Antibody Fv changes against a bacterial acyl carrier protein

The site on this bacterial acyl carrier protein is crowded with aspartate and glutamate side chains, spread over helices and adjoining loops. Carboxylates are costly to strip of water, so a binder must cover them while replacing the polar interactions they lose. All structures and binding outcomes described here are computed, and none is measured.

Target sequence: MFEKLKDMICEYVEVDKNAVTENSRFVEDLGFTSYDFMSMIGELEDTYDIEVEERQAAEIRTVGEAVRYIESLQD

Starting Fv: VH: QVQLVQSGAEVKKPGASVKVSCKASGYTFTDYIMHWVRQAPGQGLEWMGRINPDIGGTKYAPRLQDRVTMTRDTSTSTVYMELSSLRSEDTAVYYCARQDYKSKPDYWGQGTTVTVSS VL: DVVMTQSPLSLPVTLGQPASISCKSSQSLLRSSGNTYLHWFQQRPGQSPRRLIYKVSNRVSGVPDRFSGSGSGTDFTLKISRVEAEDVGVYYCMQSKLHPRTFGQGTRLEIK

Co-folded model of the target and the binder:
């Protein structure tokens, strides 16, 4: 999951994939806008056939938090 | 180049089972969910279900969940769809389709015709 | 299940003229993320389906720019600005917001 999420992140923002860690923050470290984040959520929902809850998504700050949440939704 | 190659046409009697294969090549098999969609003659498309080939997890359309089983073999990059207790209404072309990704082209198998006749 | 209703079901069009296909869903396809999970597919005679438009208005790579999608909530439209002979086939809308994924009945586009 982490490697796949890094690939997706690099499609939204210009960052070095190898510099992305679980502690990387989407807004502060990677430069995501709210629009970028919501767009990526939509792509994750399609790609993994999952539904992301808005309240849970609003609590995600780091790549590691996103990985753990997405993995909890996969069957 | 990405390819999805399905097994050949099948003719079955009511009550039998059919197992259709879909062999993937040209990409990392475990990275993409595989869907199954069928189309009865002269009719529209019906989503049957999907499998995550990495973990083997499945979801099926509620109408079919008692009769459909999807499996995969990661060593041969192949997914399988088995439909049991066949009825005449199961006569259709069965497609595998790889999960799409943003603006990239989608990929579908060539289709497998399954005919159920008494 | 989410019911997807297309109109018209048969659409004869003169070459070079515009075509418009409506798709209505029985419930909103919008999720809280702001994404709307409505997609359009084309099936040419004797071929497998292929995706044209994803998430309402985004064109798949390689799809001609004469194809465009619009709409929101429950009402969606596929437009072809100038129909060409290669556009003959059946067009389906599909929703992926809820399981099971469901398709419209299809709109058969023919050249008259």

Residues are numbered sequentially along each chain, not by an antibody scheme. In the starting model, heavy-chain Arg50 forms salt bridges with target Asp49 and Asp75, and heavy-chain Lys102 with target Glu11 and Glu43. Light-chain Arg31 and Lys55 pair with target Glu45 and Asp46, respectively, while heavy-chain Ile33 rests against target Tyr48.

Round 1. Heavy-chain Arg50→Trp + Gly57→Pro + Gln99→Leu + light-chain Arg31→Thr greatly reduces predicted binding. The changes remove both arginines' salt bridges and the heavy-chain Gln99 hydrogen bond to the backbone of target Asp46. The variant cannot be placed reliably on the target. Lost polar pairing is a plausible cause, but no single change can be blamed.

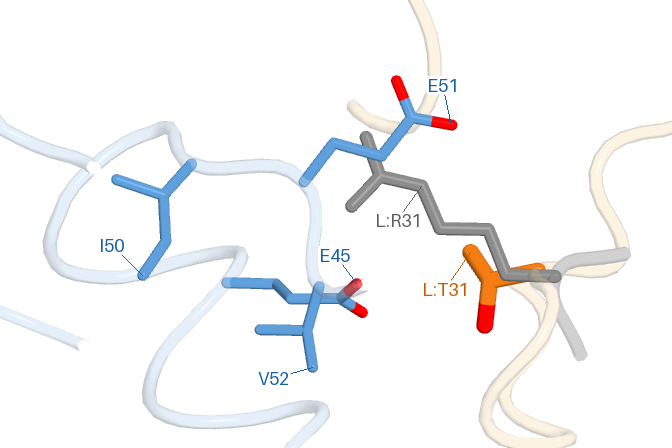
Light-chain Arg31→Thr near target Glu45, Ile50, Glu51 and Val52, with the old side chain gray, the new one orange and target residues blue. Throughout, dashed lines are the polar contacts of just the one model drawn; only those that persist from model to model count as bonds in the text.

Round 2. With heavy-chain Ser103→Pro, predicted binding is improved over the start, making this the best design so far. Serine has no persistent contact, whereas proline lies against target Glu11. Nearby heavy-chain Tyr101 trades packing against target Glu43 for Asp7, and light-chain Lys55 gains a hydrogen bond to the backbone of target Ser39. Proline may both add contact surface and stiffen CDR-H3.

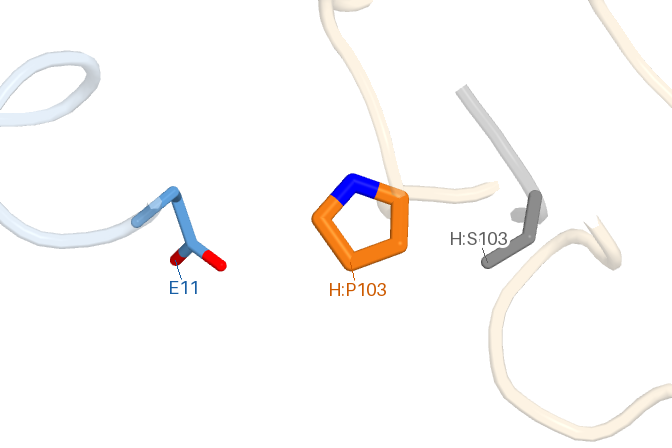
Heavy-chain Ser103→Pro beside target Glu11.

Round 3. Heavy-chain Asp106→Ser is predicted to be damaging and is not kept. Neither residue contacts the target steadily, yet heavy-chain Tyr32 lets go of target Lys4, and heavy-chain Gln99 loses its hydrogen bond to target Asp46. New light-chain contacts apparently do not compensate. The aspartate may act indirectly, by supporting the shape of CDR-H3.

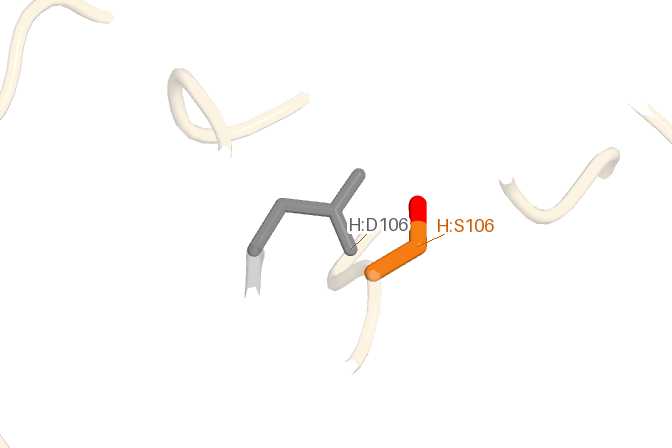
Heavy-chain Asp106→Ser, with no target residue close enough to draw.

Round 4. The heavy-chain Tyr101→Pro variant is predicted to bind worse. Tyrosine spreads across target Lys4, Asp7, Met8 and Glu11, while the smaller proline meets Met8 and Thr47. Heavy-chain Tyr32 and Asp100 also lose their polar bonds to target Lys4. In this background, proline seems to give up more than it recovers.

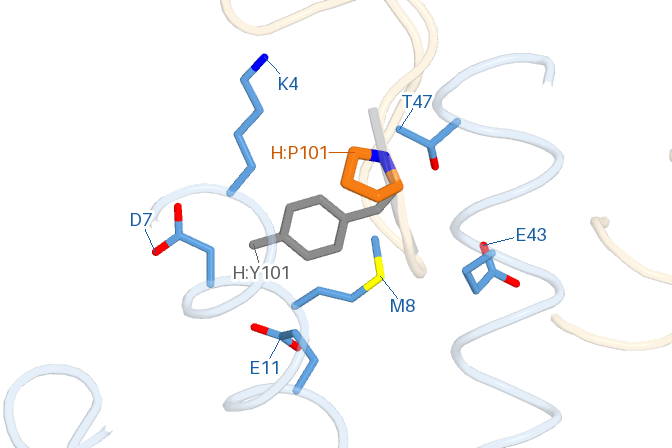
Heavy-chain Tyr101→Pro among target Lys4, Asp7, Met8, Glu11 and Thr47.

Round 5. Light-chain Ser96→Leu reduces predicted binding. The serine hydrogen-bonds to target Asp46, whereas leucine only presses against it. Covering an acidic residue with hydrocarbon while removing its polar partner is the likely cost. Light-chain Ser32 also loses a hydrogen bond to target Glu54.

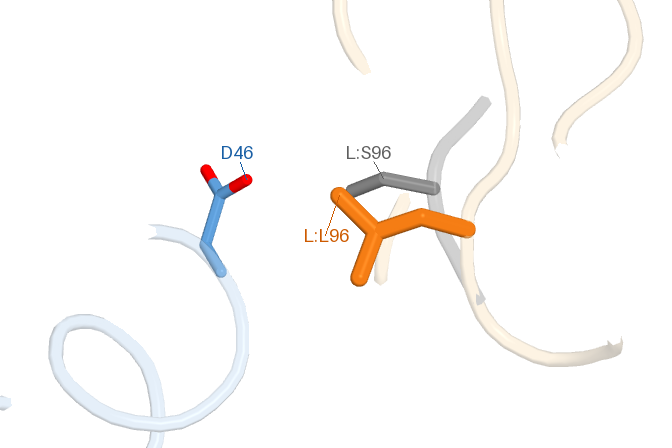
Light-chain Ser96→Leu beside target Asp46.

Round 6. Heavy-chain Asp31→Tyr + Gln99→Asn + Lys102→Arg is predicted to be damaging. Tyr31, like the aspartate, only grazes target Tyr48, and the shorter Asn99 loses the hydrogen bond to target Asp46. Arg102 keeps its backbone bond to target Glu43 and reaches target Tyr12, but heavy-chain Pro103 comes off target Glu11. The losses may outweigh the added packing, though the changes are not separated here.

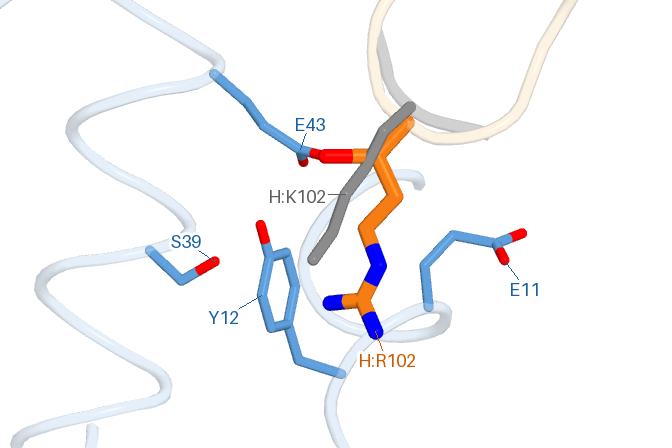
Heavy-chain Lys102→Arg with target Glu11, Tyr12, Ser39 and Glu43.

Round 7. After light-chain Arg31→Tyr, predicted binding is reduced. Arginine pairs with target Glu45 and lies along target Glu51, while tyrosine finds no lasting contact. Despite a new backbone bond between heavy-chain Gly57 and target Asp75, this single change suggests that the long, positive side chain is needed here.

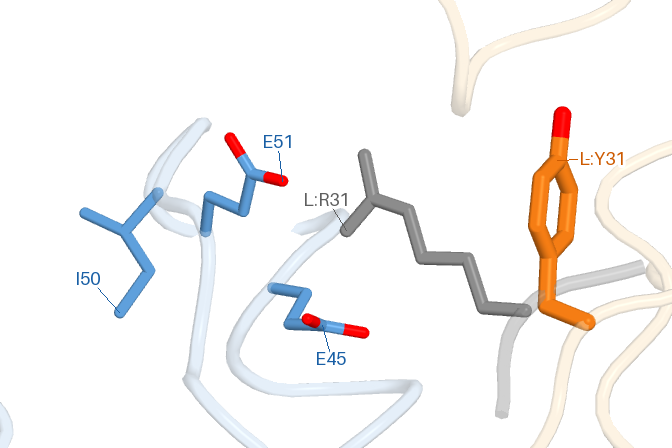
Light-chain Arg31→Tyr near target Glu45, Ile50 and Glu51.

Round 8. Heavy-chain Asn52→Gly + Gln99→Arg + light-chain Arg31→Gln is predicted to bind far worse. Beforehand, Asn52 only skims target Gln74 and Asp75, Gln99 hydrogen-bonds to target Asp46, and Arg31 pairs with target Glu45. No dependable model of the new complex emerges. Losing the light-chain charge fits round 7, and crowding at heavy-chain position 99 is another possibility.

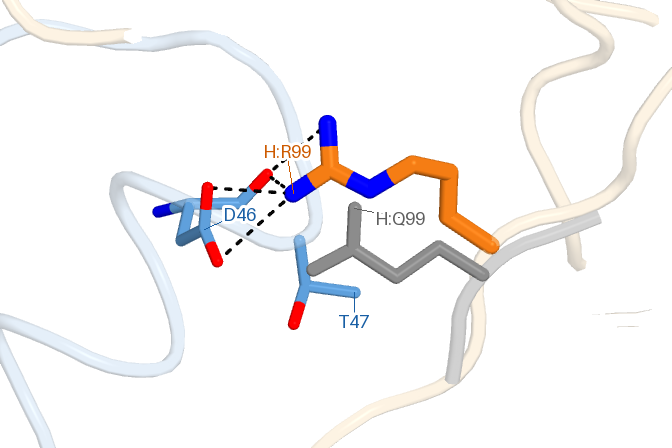
Heavy-chain Gln99→Arg near target Asp46 and Thr47.

Round 9. Heavy-chain Tyr101→Phe leaves predicted binding essentially unchanged. Phenylalanine retains the packing against target Asp7, Met8 and Glu11, though not Lys4, so the hydroxyl appears to contribute little. The round 2 design remains the best design so far.

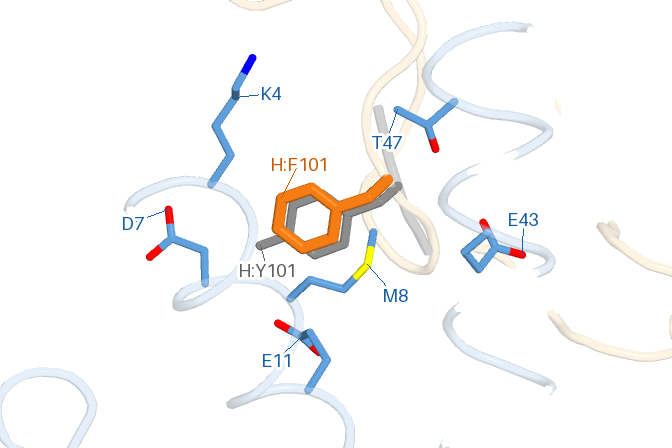
Heavy-chain Tyr101→Phe among target Lys4, Asp7, Met8 and Glu11.

Round 10. Heavy-chain Gln99→Asn + Tyr101→Pro + light-chain Tyr37→Lys is predicted to be advantageous, and all three changes are carried forward. Where light-chain Tyr37 offers a hydrogen bond to target Glu45, lysine forms salt bridges with both Glu45 and Asp46. The Fv shifts, with heavy-chain Asn99 bonding to the backbone of target Asp46 and heavy-chain Pro101 making no steady contact. Heavy-chain Thr30 and Asp31 take over target Lys4 from heavy-chain Tyr32. Heavy-chain His35 meets target Asp49, while heavy-chain Arg50 releases target Asp75.

Both heavy-chain changes appear in earlier setbacks, which points toward the lysine, but the three may work only together in the shifted arrangement.

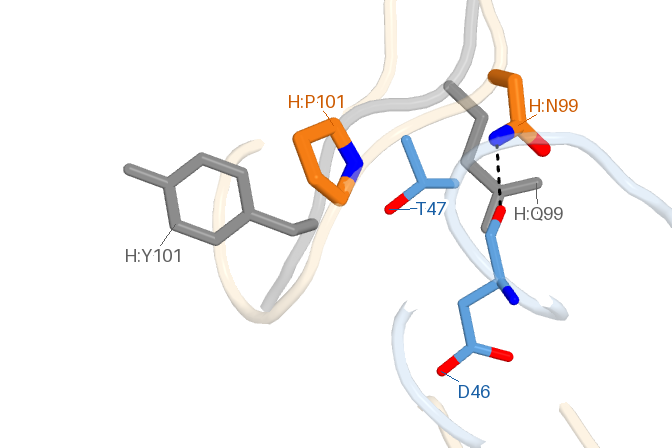
Heavy-chain Tyr101→Pro + Gln99→Asn near target Asp46 and Thr47, with the old binder laid onto the new pose.

Round 11. Light-chain Lys37→Glu reduces predicted binding relative to the round 10 design. The salt bridges to target Glu45 and Asp46 vanish, and a negative charge now sits close to Asp46. Light-chain Arg31 and Ser33 gain contacts with target Glu45, but these apparently cannot offset the charge reversal.

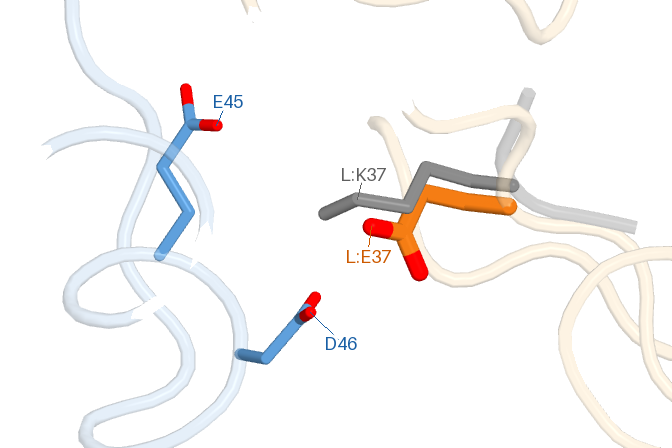
Light-chain Lys37→Glu beside target Glu45 and Asp46.

Round 12. Heavy-chain Thr58→Glu + Asn99→Lys + light-chain His99→Gly + Arg101→Tyr is predicted to be severely damaging. Glycine removes the histidine's hydrogen bonds and packing with target Asp49 and Glu51, leaving only a backbone bond to Glu51. Target Asp49 gains a salt bridge from heavy-chain Lys99 but loses those from light-chain Arg101 and heavy-chain Arg50. Heavy-chain Glu58 stays peripheral. Disruption of the network around this target loop is the likeliest explanation.

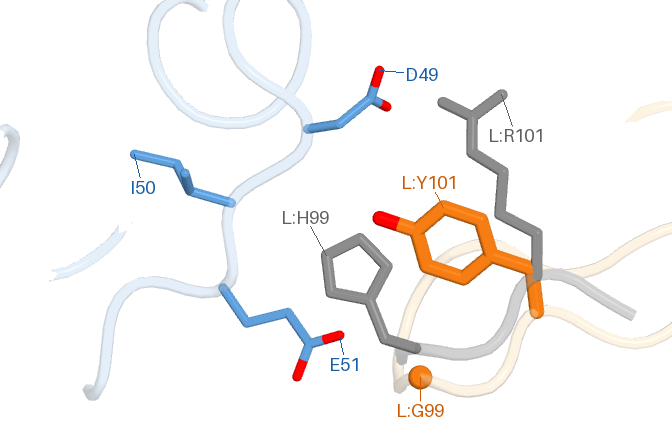
Light-chain His99→Gly + Arg101→Tyr by target Asp49, Ile50 and Glu51.

Round 13. With heavy-chain Thr30→Trp + Gly57→Ser + light-chain Ser32→Trp, the Fv is predicted to bind worse. Light-chain Trp32 extends the serine's contact with target Glu54 to a broad patch including Met38, Ile41 and Val52. However, heavy-chain position 30 loses its backbone bond to target Lys4, and light-chain His99 loses hydrogen bonds to target Asp49 and Glu51. Heavy-chain Ser57 merely brushes target Gln74. The extra packing seems not to repay the polar losses.

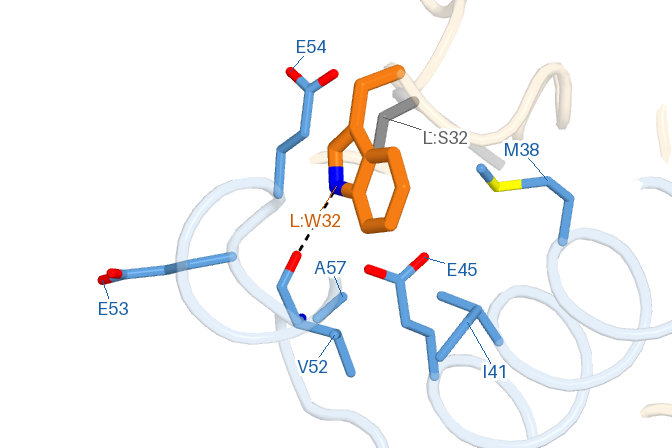
Light-chain Ser32→Trp among target Met38, Ile41, Val52, Glu53, Glu54 and Ala57.

Round 14. Heavy-chain Asn52→Asp + Gly57→Pro + Asn99→Arg + light-chain Lys37→Arg sharply reduces predicted binding. The replaced asparagines hydrogen-bond to target Gln74 and the Asp46 backbone, and the lysine bridges target Glu45 and Asp46. The new complex is too uncertain to read contacts from. Heavy-chain Pro57 and Arg99 each recur from an earlier large setback, so light-chain Arg37 cannot be judged separately.

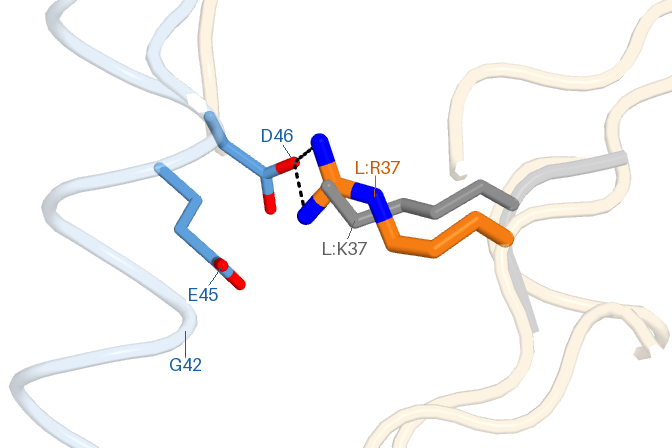
Light-chain Lys37→Arg near target Gly42, Glu45 and Asp46.

Round 15. Heavy-chain Arg50→Ile + Gly57→Gln + light-chain Lys37→Asn + His99→Lys is predicted to bind much worse. This replaces Arg50 and His99, both partners of target Asp49, and removes the charge facing target Glu45 and Asp46. With no trustworthy placement of the variant, the loss of these anchors is only a probable cause.

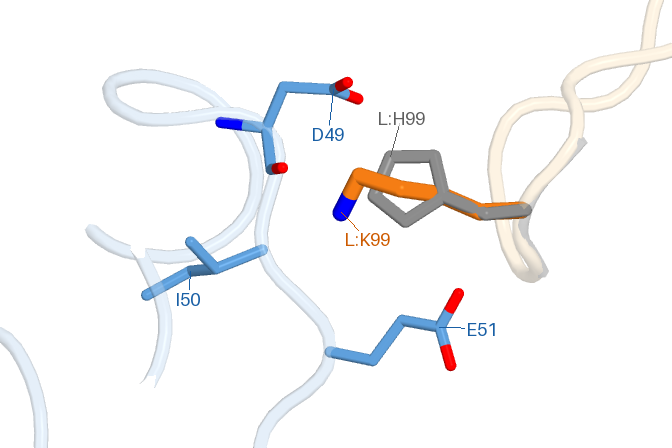
Light-chain His99→Lys near target Asp49, Ile50 and Glu51, with the variant laid onto the earlier design's pose.

Round 16. Light-chain His99→Ile is predicted to be damaging. Isoleucine keeps the backbone bond and packing with target Glu51, but loses the side-chain hydrogen bond there and the contacts with target Asp49. The histidine's polar ring therefore appears to matter beyond its bulk.

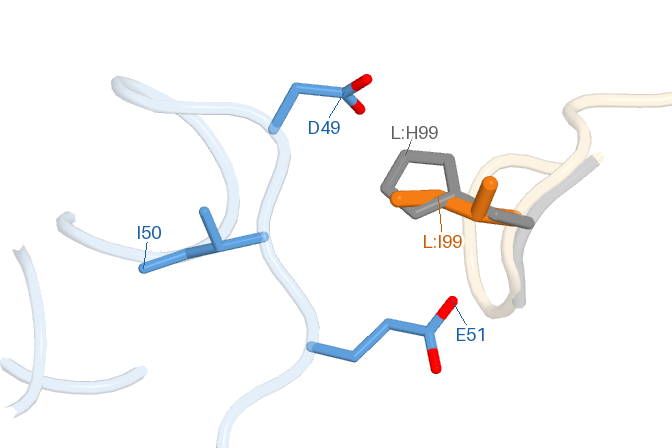
Light-chain His99→Ile beside target Asp49, Ile50 and Glu51.

Round 17. Heavy-chain Gly57→Ala + Lys104→Glu + light-chain Leu98→Lys + Arg101→His improves predicted binding and is kept. Alanine settles against target Gln74 and Asp75, where glycine makes little contact, and heavy-chain Lys59 gains packing and a hydrogen bond to the backbone of target Asp75. Light-chain His101 replaces a salt bridge to target Asp49 with a hydrogen bond. Heavy-chain Glu104 has no steady contact, and light-chain Lys98 only grazes target Glu51. A closer fit at the target's C-terminus may explain the gain, but no change is isolated.

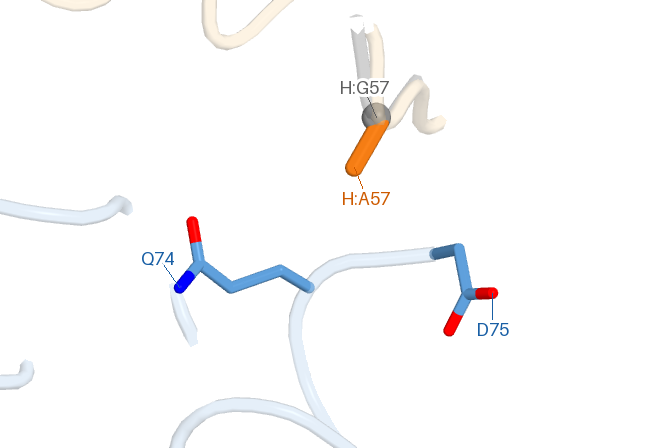
Heavy-chain Gly57→Ala beside target Gln74 and Asp75.

The round 17 design is the best overall and is predicted to bind far better than the start, with a confidently modelled interface. It carries heavy-chain Gly57→Ala + Gln99→Asn + Tyr101→Pro + Ser103→Pro + Lys104→Glu + light-chain Tyr37→Lys + Leu98→Lys + Arg101→His.

Final Fv: VH: QVQLVQSGAEVKKPGASVKVSCKASGYTFTDYIMHWVRQAPGQGLEWMGRINPDIGATKYAPRLQDRVTMTRDTSTSTVYMELSSLRSEDTAVYYCARNDPKPEPDYWGQGTTVTVSS VL: DVVMTQSPLSLPVTLGQPASISCKSSQSLLRSSGNTKLHWFQQRPGQSPRRLIYKVSNRVSGVPDRFSGSGSGTDFTLKISRVEAEDVGVYYCMQSKKHPHTFGQGTRLEIK

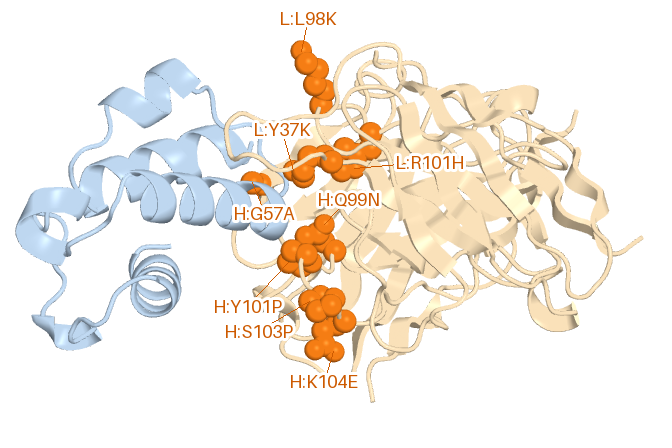
The final complex, with the target pale blue, the binder pale orange and side chains that differ from the start as orange spheres.

The predictions favor a binder that meets the target's acidic stretch from Glu43 to Glu51 with well-placed positive charges and hydrogen-bond donors. Light-chain Arg31 pairs with target Glu45, light-chain Lys37 and Lys55 with target Asp46, and heavy-chain Lys102 with target Glu43. Heavy-chain Arg50 and light-chain His99 and His101 surround target Asp49. Small polar residues suit light-chain position 96 and, in the final arrangement, heavy-chain position 99.

At the edges, heavy-chain Asp31 and Asp54 answer target Lys4, while modest nonpolar side chains at heavy-chain positions 33, 55 and 57 cover target Tyr48, Gln74 and Asp75. Within CDR-H3, the predictions favor Pro103 and Asp106, and accept Pro101 only alongside other changes.

They disfavor an acid at light-chain position 37 and hydrophobic or aromatic replacements for light-chain Arg31, Ser96 and His99. Positive charge is not a general remedy, since every combination placing arginine or lysine at heavy-chain position 99 is predicted to bind far worse.